# A minibinder along the strand of a DUF192 protein

The starting design was a small, mostly helical binder of 74 residues, modelled against a DUF192 domain-containing protein from Alteromonadaceae. Every structure and binding effect described here was computed, and none was measured.

Target sequence: MPTFHSLSRFISLTCAILMTMMPGHLLAFEQVHADENAPSIEFGHAKVNMAGRTYTLELASNDTQRARGLMYRTELCDSCGMLFDFGRSRHVGMWMKNTNIALDVAYINANGKIINIEQMQPHSLQSHYSDGPVKFAIEMNVGWFAKQGLQAGDKVRLISAMPKN

Starting binder: MTEEEKFEIVLQFRIAHNEFNIIYFDEEELEELFEALESLLKTGTPEQKKVVEEVFKEDPALKKMFEKYLKKKQ

This is the structural model for those sequences.
Amino acid sequence: MPTFHSLSRFISLTCAILMTMMPGHLLAFEQVHADENAPSIEFGHAKVNMAGRTYTLELASNDTQRARGLMYRTELCDSCGMLFDFGRSRHVGMWMKNTNIALDVAYINANGKIINIEQMQPHSLQSHYSDGPVKFAIEMNVGWFAKQGLQAGDKVRLISAMPKN
Amino acid sequence: MTEEEKFEIVLQFRIAHNEFNIIYFDEEELEELFEALESLLKTGTPEQKKVVEEVFKEDPALKKMFEKYLKKKQ
Repeated sequence: MPTFHSLSRFISLTCAILMTMMPGHLLAFEQVHADENAPSIEFGHAKVNMAGRTYTLELASNDTQRARGLMYRTELCDSCGMLFDFGRSRHVGMWMKNTNIALDVAYINANGKIINIEQMQPHSLQSHYSDGPVKFAIEMNVGWFAKQGLQAGDKVRLISAMPKN
Repeated sequence: MTEEEKFEIVLQFRIAHNEFNIIYFDEEELEELFEALESLLKTGTPEQKKVVEEVFKEDPALKKMFEKYLKKKQ
């Protein structure tokens, strides 16, 4: 059976990417992702209950917001973080390209269950995959989930989401 | 899928990993990647097998997921 739809699917697997990949076009890609003078990206906000307390997090809910994430940040306050909304459940891999602060990521399924938590080092290209299908991820400062007593199997709850399109 | 088509899936994954900081798979896409990796390791050319080994060296977490996939098929 032909598998040309498989190539098309891998294009969709890279939905956070620029459409042009020619050698002279790396500058266009960097202008969207890596240029320190690139236009600011505005994030939404979400209220999330974790370990009995409600936190207001930045919300990444479109491709541009998720691709930027917390890149280029030089600090993140103790109770600050980012909720990634993937729209539907899928396996997700993340790494710390252009990310200056150490982060923990909790991968969360559609029912609000933490599937796994990964510690991520600044600038590392080491992949951190969800252990199963997840609809959300939450990034906080490294050590934050452990400090709250949160681990795989625990539940978090989305209270409200205010996307910024 | 032909061996060439399987190899293309692996190369596209490698490109995506090198270009971005996030990647998504639905269940079908992840299965296709793992089926391609498995098939190339068994019946691929020496060059194709070398690329699969390089992908696993570059992404040990993917290799761990792949090993789990293989056990699940047993």

The binder laid its short strand beside a target strand, with backbone hydrogen bonds from its I23 to target G93 and its F25 to target H91. In the preceding loop, binder F20 and N21 bonded to target W95. Binder D59, A61, L62 and M65 gathered around target Y129, while the first two helices reached target L7, R9 and F10.

Each new design was made from the best one so far, called the template, and compared with it.

## The strand and the first helix

With K6A+F25L, the binder likely ranked below the template. Binder position 6 had no steady contact before or after. On the strand, L25 kept the backbone bond to target H91 but lost phenylalanine's packing against it, and the pose shifted. Losing the flat ring is a plausible cause, though the mutations were not separated.

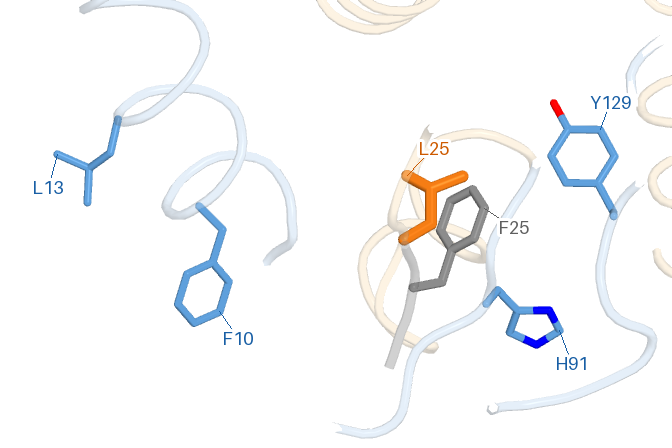
F25L near target F10, H91 and Y129, with the old side chain gray, the new one orange and target residues blue. The close-ups each come from a single predicted structure, whose polar contacts are dashed; the text follows the consensus of the predictions, so the two can differ.

The E5T+F25Y form was predicted to grip the target far less tightly. Binder E5 had only grazed the target's N-terminus, whereas F25 lay against target H91. Tyrosine adds a hydroxyl that needs room and a partner, but the complex could not be modelled reliably, leaving the cause open.

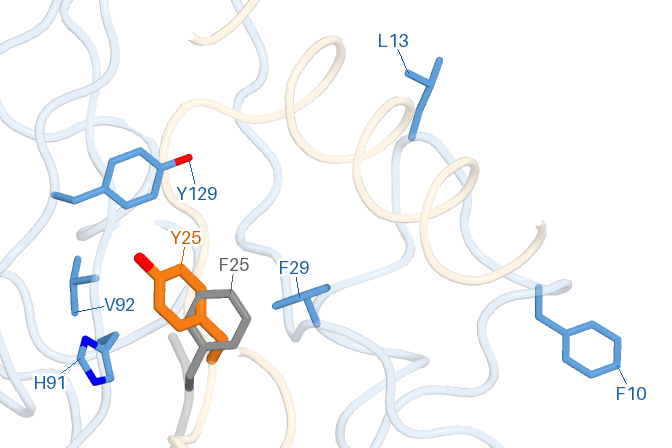
F25Y with target F10, H91, V92 and Y129.

I15R+E19K seemed to help binding in the model, and became the template. Binder position 15, in the first helix, made no steady contact either way. E19 had merely brushed target K97, while K19 made a backbone hydrogen bond to it. The pose shifted, bringing binder F25 against target Y129. Either new contact may have helped, and neither mutation can take the credit alone.

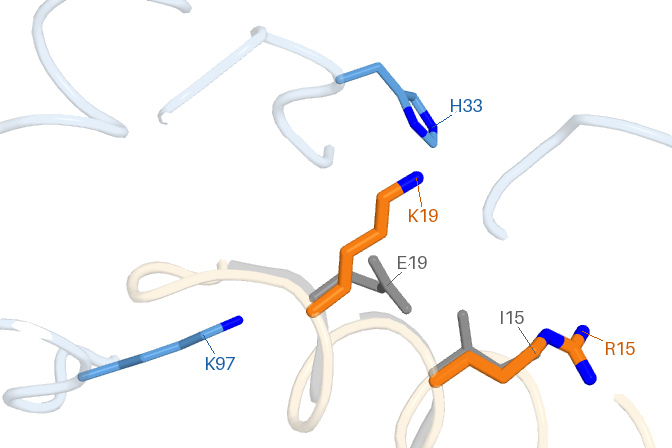
E19K and I15R with target H33 and K97, the old binder laid onto the new pose.

With Q12A, the binder likely ranked alongside the template, which was kept. Binder Q12 had touched target L7 and F10 at the start, but had no steady partner in the current pose. Neither did alanine, so there was apparently little to lose.

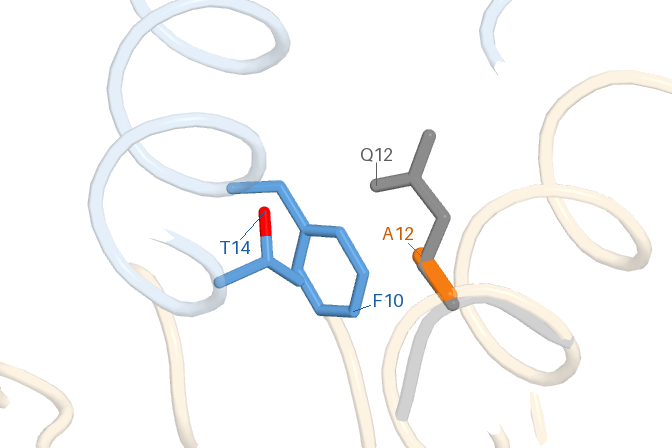
Q12A with target F10 and T14, the old binder laid onto the new pose.

## Around target W95, H91 and Y129

The N21A form was expected to hold the target less tightly. Alanine in the binder's loop kept both the backbone bond and the packing with target W95. However, the pose moved: binder H17 and I23 lost their packing against W95, and I22 traded target V92 for R66. Asparagine may help to seat the surrounding segment.

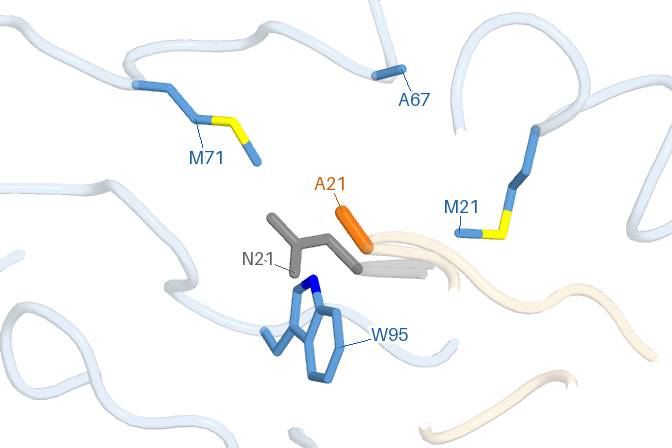
N21A with target A67, M71 and W95, the old binder laid onto the new pose.

F25L+E27T seemed to hurt predicted binding badly. Binder L25 kept its backbone bond but lost the side-chain contacts with target H91 and Y129. In the second helix, E27 had both hydrogen-bonded to H91 and rested against it, while the shorter threonine hardly reached it. Stripping support from that histidine at both positions probably contributed.

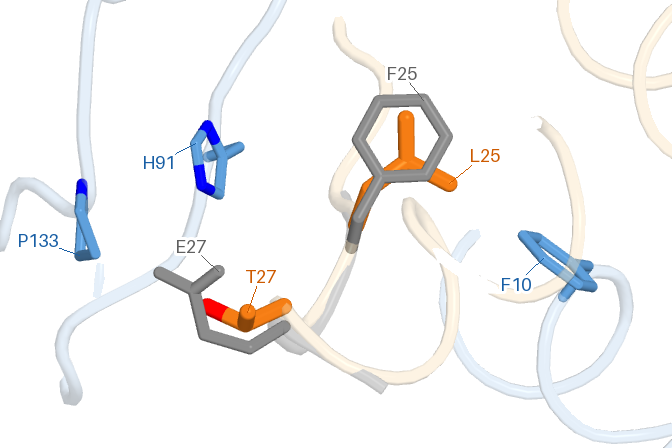
F25L and E27T with target F10, H91 and P133, the old binder laid onto the new pose.

With N21D+E27W, the binder likely ranked far below the template, and no dependable pose emerged. Aspartate put a charge into the binder's loop beside target W95, and tryptophan replaced the glutamate bonded to target H91 with a bulky ring. Either could have been disruptive.

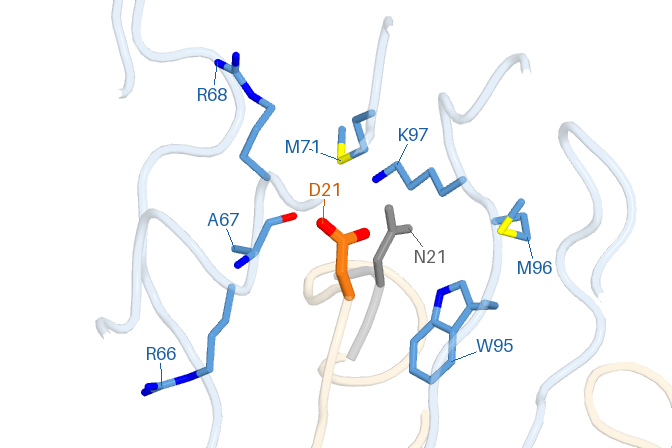
N21D with target A67, M71, W95 and K97, the variant laid onto the earlier design's pose.

The Q12I+D59V form was predicted to grip much more weakly, and its placement was uncertain. Binder Q12 had no steady contact, but D59 had hydrogen-bonded to target S127 and Y129. Valine's side chain cannot make such bonds, which makes it the likelier culprit, although it was never tried alone.

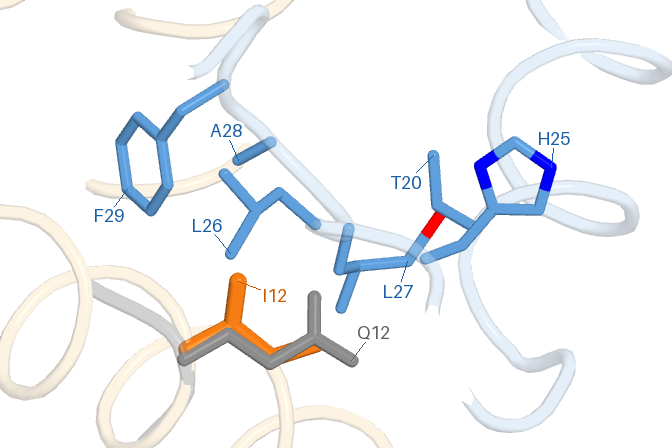
Q12I with target H25, L26 and F29, the variant laid onto the earlier design's pose.

K19L+F25W seemed to improve modelled binding, and was carried forward. Binder W25 kept the backbone bond to target H91 and the packing against H91 and Y129, where its broader ring may fit better. L19 gave up the backbone bond to target K97, but binder N18 made one as the pose shifted. Binder N21 also reached target M71, and I22 reached target R66. The gain belongs to the pair.

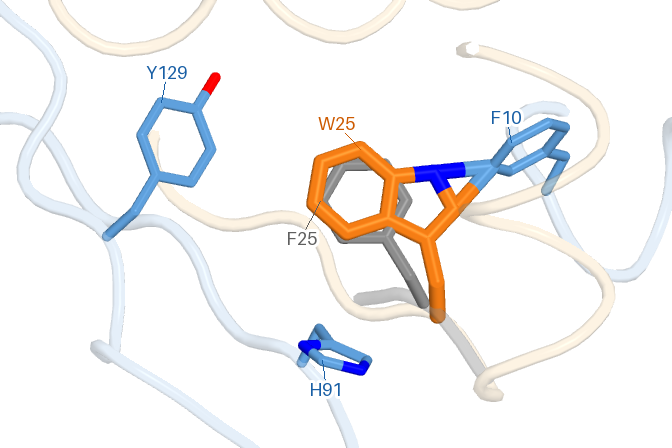
F25W with target F10, H91 and Y129, the old binder laid onto the new pose.

## The loop and the flanking helices

With F20R+P60M, the binder likely fell far below the template. In the binder's loop, R20 kept the backbone bond to target W95 but lost phenylalanine's contact with target L18, a greasy partner poorly suited to a charge. M60 only skimmed target Q126, yet replacing proline could also have altered the start of the binder's fourth helix.

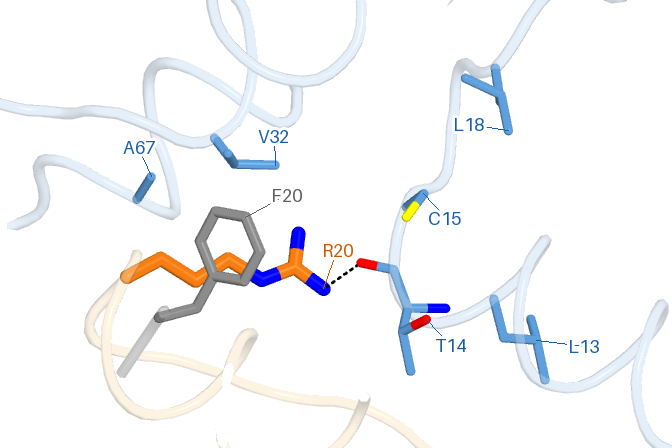
F20R with target L13, L18, V32 and A67.

The N21A form of this newer template was predicted to bind far less tightly, and could not be placed with confidence. Binder N21 had been nestled against target M71, W95 and K97. That wider set of contacts may explain why trimming it cost more this time.

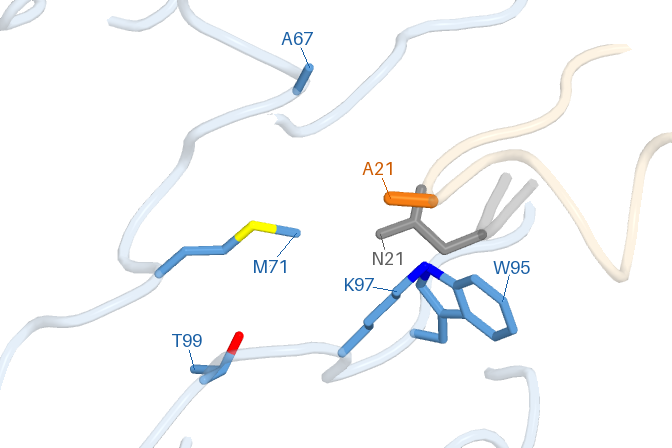
N21A with target M71, W95 and K97.

I9V+A61K appeared very harmful to predicted binding. The smaller V9 lost the first helix's contact with target F10. Binder K61, in the fourth helix, gained a salt bridge to target E118 and a bond to the backbone of target S127. But the pose shifted, and binder H17 and F20 lost their backbone bonds to target W95. The new salt bridge apparently could not offset the disturbance.

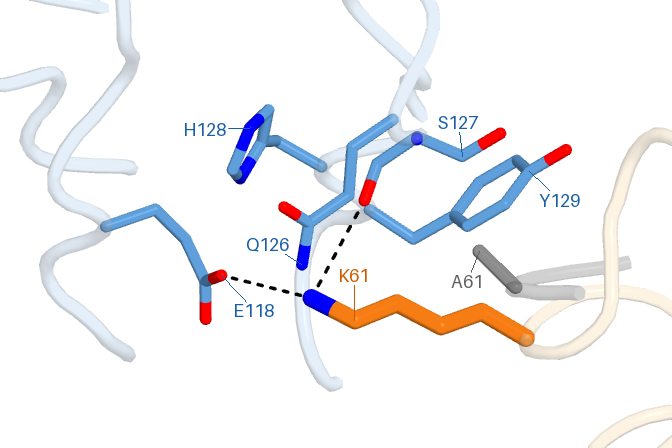
A61K with target E118, S127 and Y129.

With E32L, the binder likely ranked below the template. Binder E32, in the second helix, had only brushed target S6, and leucine found no steady partner as the pose moved. So small a change in contacts does not explain the drop.

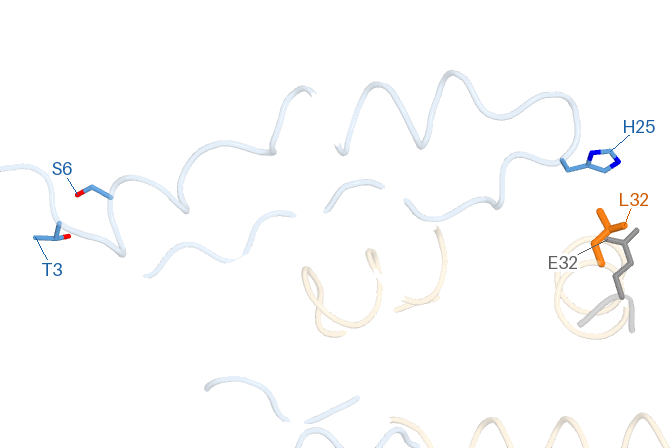
E32L with target T3, S6 and H25.

## The strand and its surroundings

The I23L form was expected to grip about as tightly as the template, and was not kept. Binder L23 retained the backbone bond to target G93 and still leaned on target W95, although neighboring I22 lost its contact with target R66. Either aliphatic shape seemed adequate here.

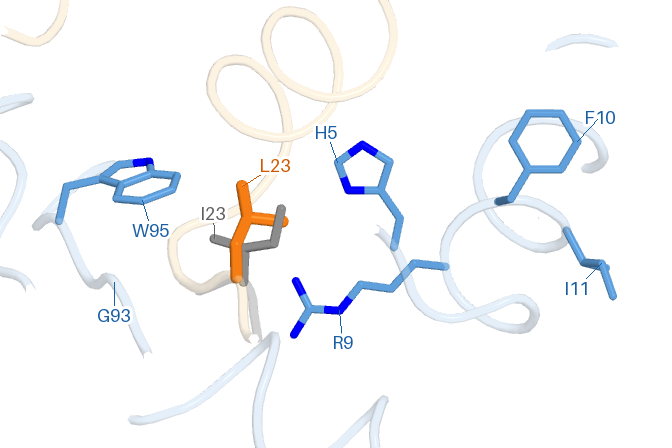
I23L with target F10, G93 and W95.

F20H+L62I seemed to weaken modelled binding sharply. Binder H20 kept the backbone bond to target W95 but swapped target L18 for F29 in a shifted pose, while I62 still touched target Y129. A more polar ring at 20 or a beta-branched residue in the fourth helix could be responsible, and the contacts do not settle which.

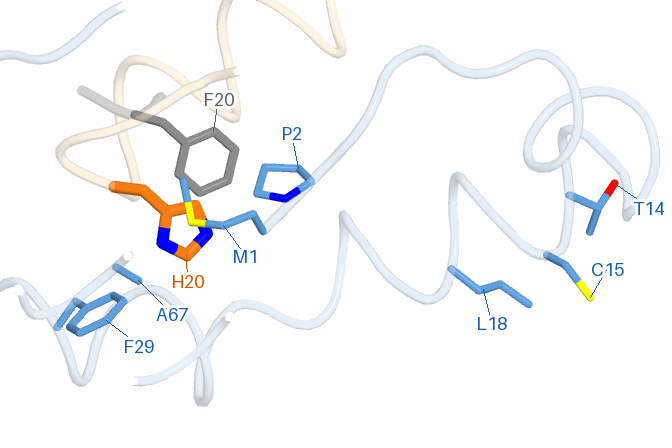
F20H with target L18, F29 and A67.

With Y24F, the binder likely ranked below the template. The ring on the binder's strand still lay against target F86, R90 and V92, but removing the hydroxyl erased hydrogen bonds to target D63 and R66. Binder I22 also lost its contact with R66.

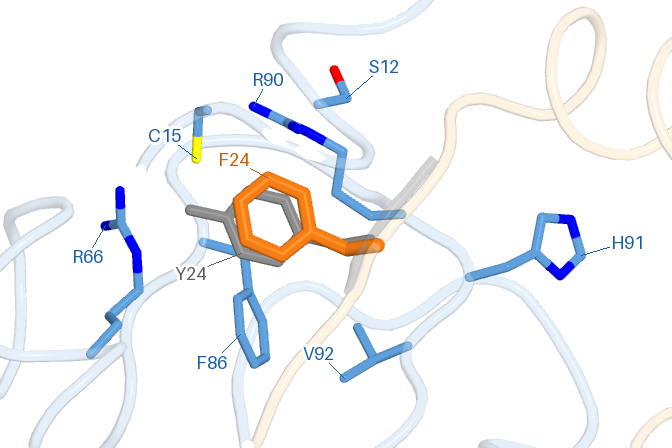
Y24F with target R66, F86, R90 and V92.

The Y24I form was predicted to grip more tightly, and became the template. Binder I24 stayed against target F86 and R90, while losing target V92 and the same hydrogen bonds that phenylalanine had lost. Those bonds were therefore dispensable in the model. Perhaps a ring here needs its hydroxyl to earn its place, while compact, beta-branched isoleucine suits a strand better. The contacts alone do not account for the gain.

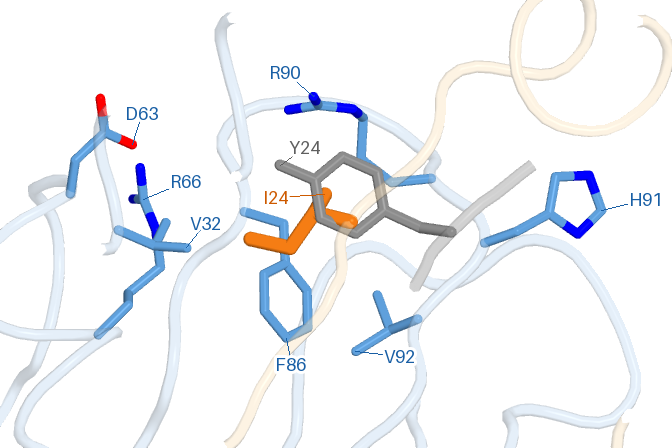
Y24I with target D63, R66, F86, R90 and V92.

H17F+L19E seemed to damage predicted binding severely. Binder H17 had hydrogen-bonded to target W95, L125 and S127, whereas phenylalanine merely rested on W95. Position 19 only grazed target K97 with either residue, despite glutamate's opposite charge. Losing histidine's polar network is the more plausible cause.

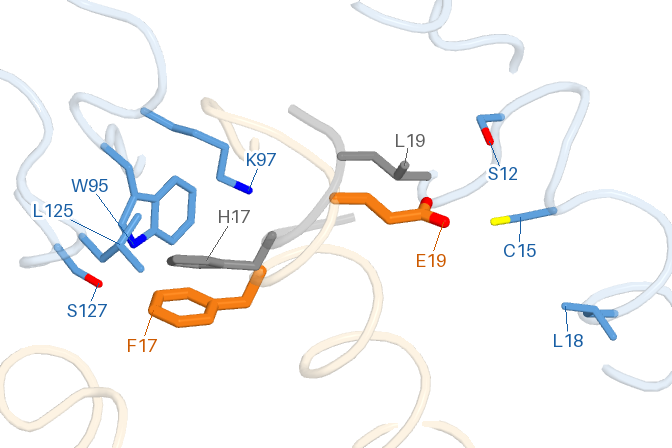
H17F and L19E with target W95, K97, L125 and S127.

With L30A+A61N, the binder likely ranked far below the template, and the model found no trustworthy arrangement. Binder L30 had supported target H91, which alanine may be too short to do. Asparagine put a larger, polar group where binder A61 had met target Y129. Their separate effects are unknown.

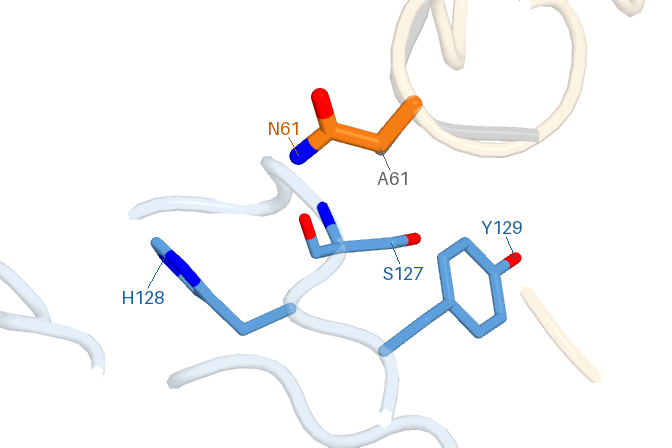
A61N with target S127, H128 and Y129, the variant laid onto the earlier design's pose.

## What the target wants

The best design carried I15R+E19L+Y24I+F25W. It was predicted to bind far better than the starting design, with a confidently modelled interface.

Final binder: MTEEEKFEIVLQFRRAHNLFNIIIWDEEELEELFEALESLLKTGTPEQKKVVEEVFKEDPALKKMFEKYLKKKQ

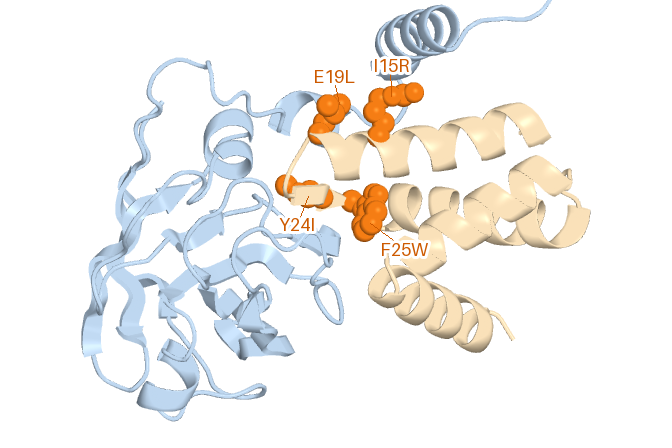
The final complex, with the target pale blue, the binder pale orange and side chains that differ from the start as orange spheres.

The predictions favor a binder strand paired with target H91 and G93, entered through a loop bonded to target W95. Along that strand, they favor isoleucine or leucine at 23, isoleucine at 24 against target F86 and R90, and tryptophan at 25 against target H91 and Y129, though tryptophan arrived with another mutation. In the loop, they favor keeping N21, since alanine fared worse in both templates tried.

Evidence from paired mutations is less direct. It favors binder H17 for its hydrogen bonds, a hydrophobic F20, and E27 and L30 beside target H91. Around target Y129, it favors the hydrogen-bonding D59, a small A61 and leucine at 62.

The predictions argue against phenylalanine at binder position 24 and leucine at 32, and more tentatively against leucine or tyrosine at 25, polar residues at 20 and larger ones at 61. They also caution against adding a contact at the edge if it unsettles the backbone bonds to target W95.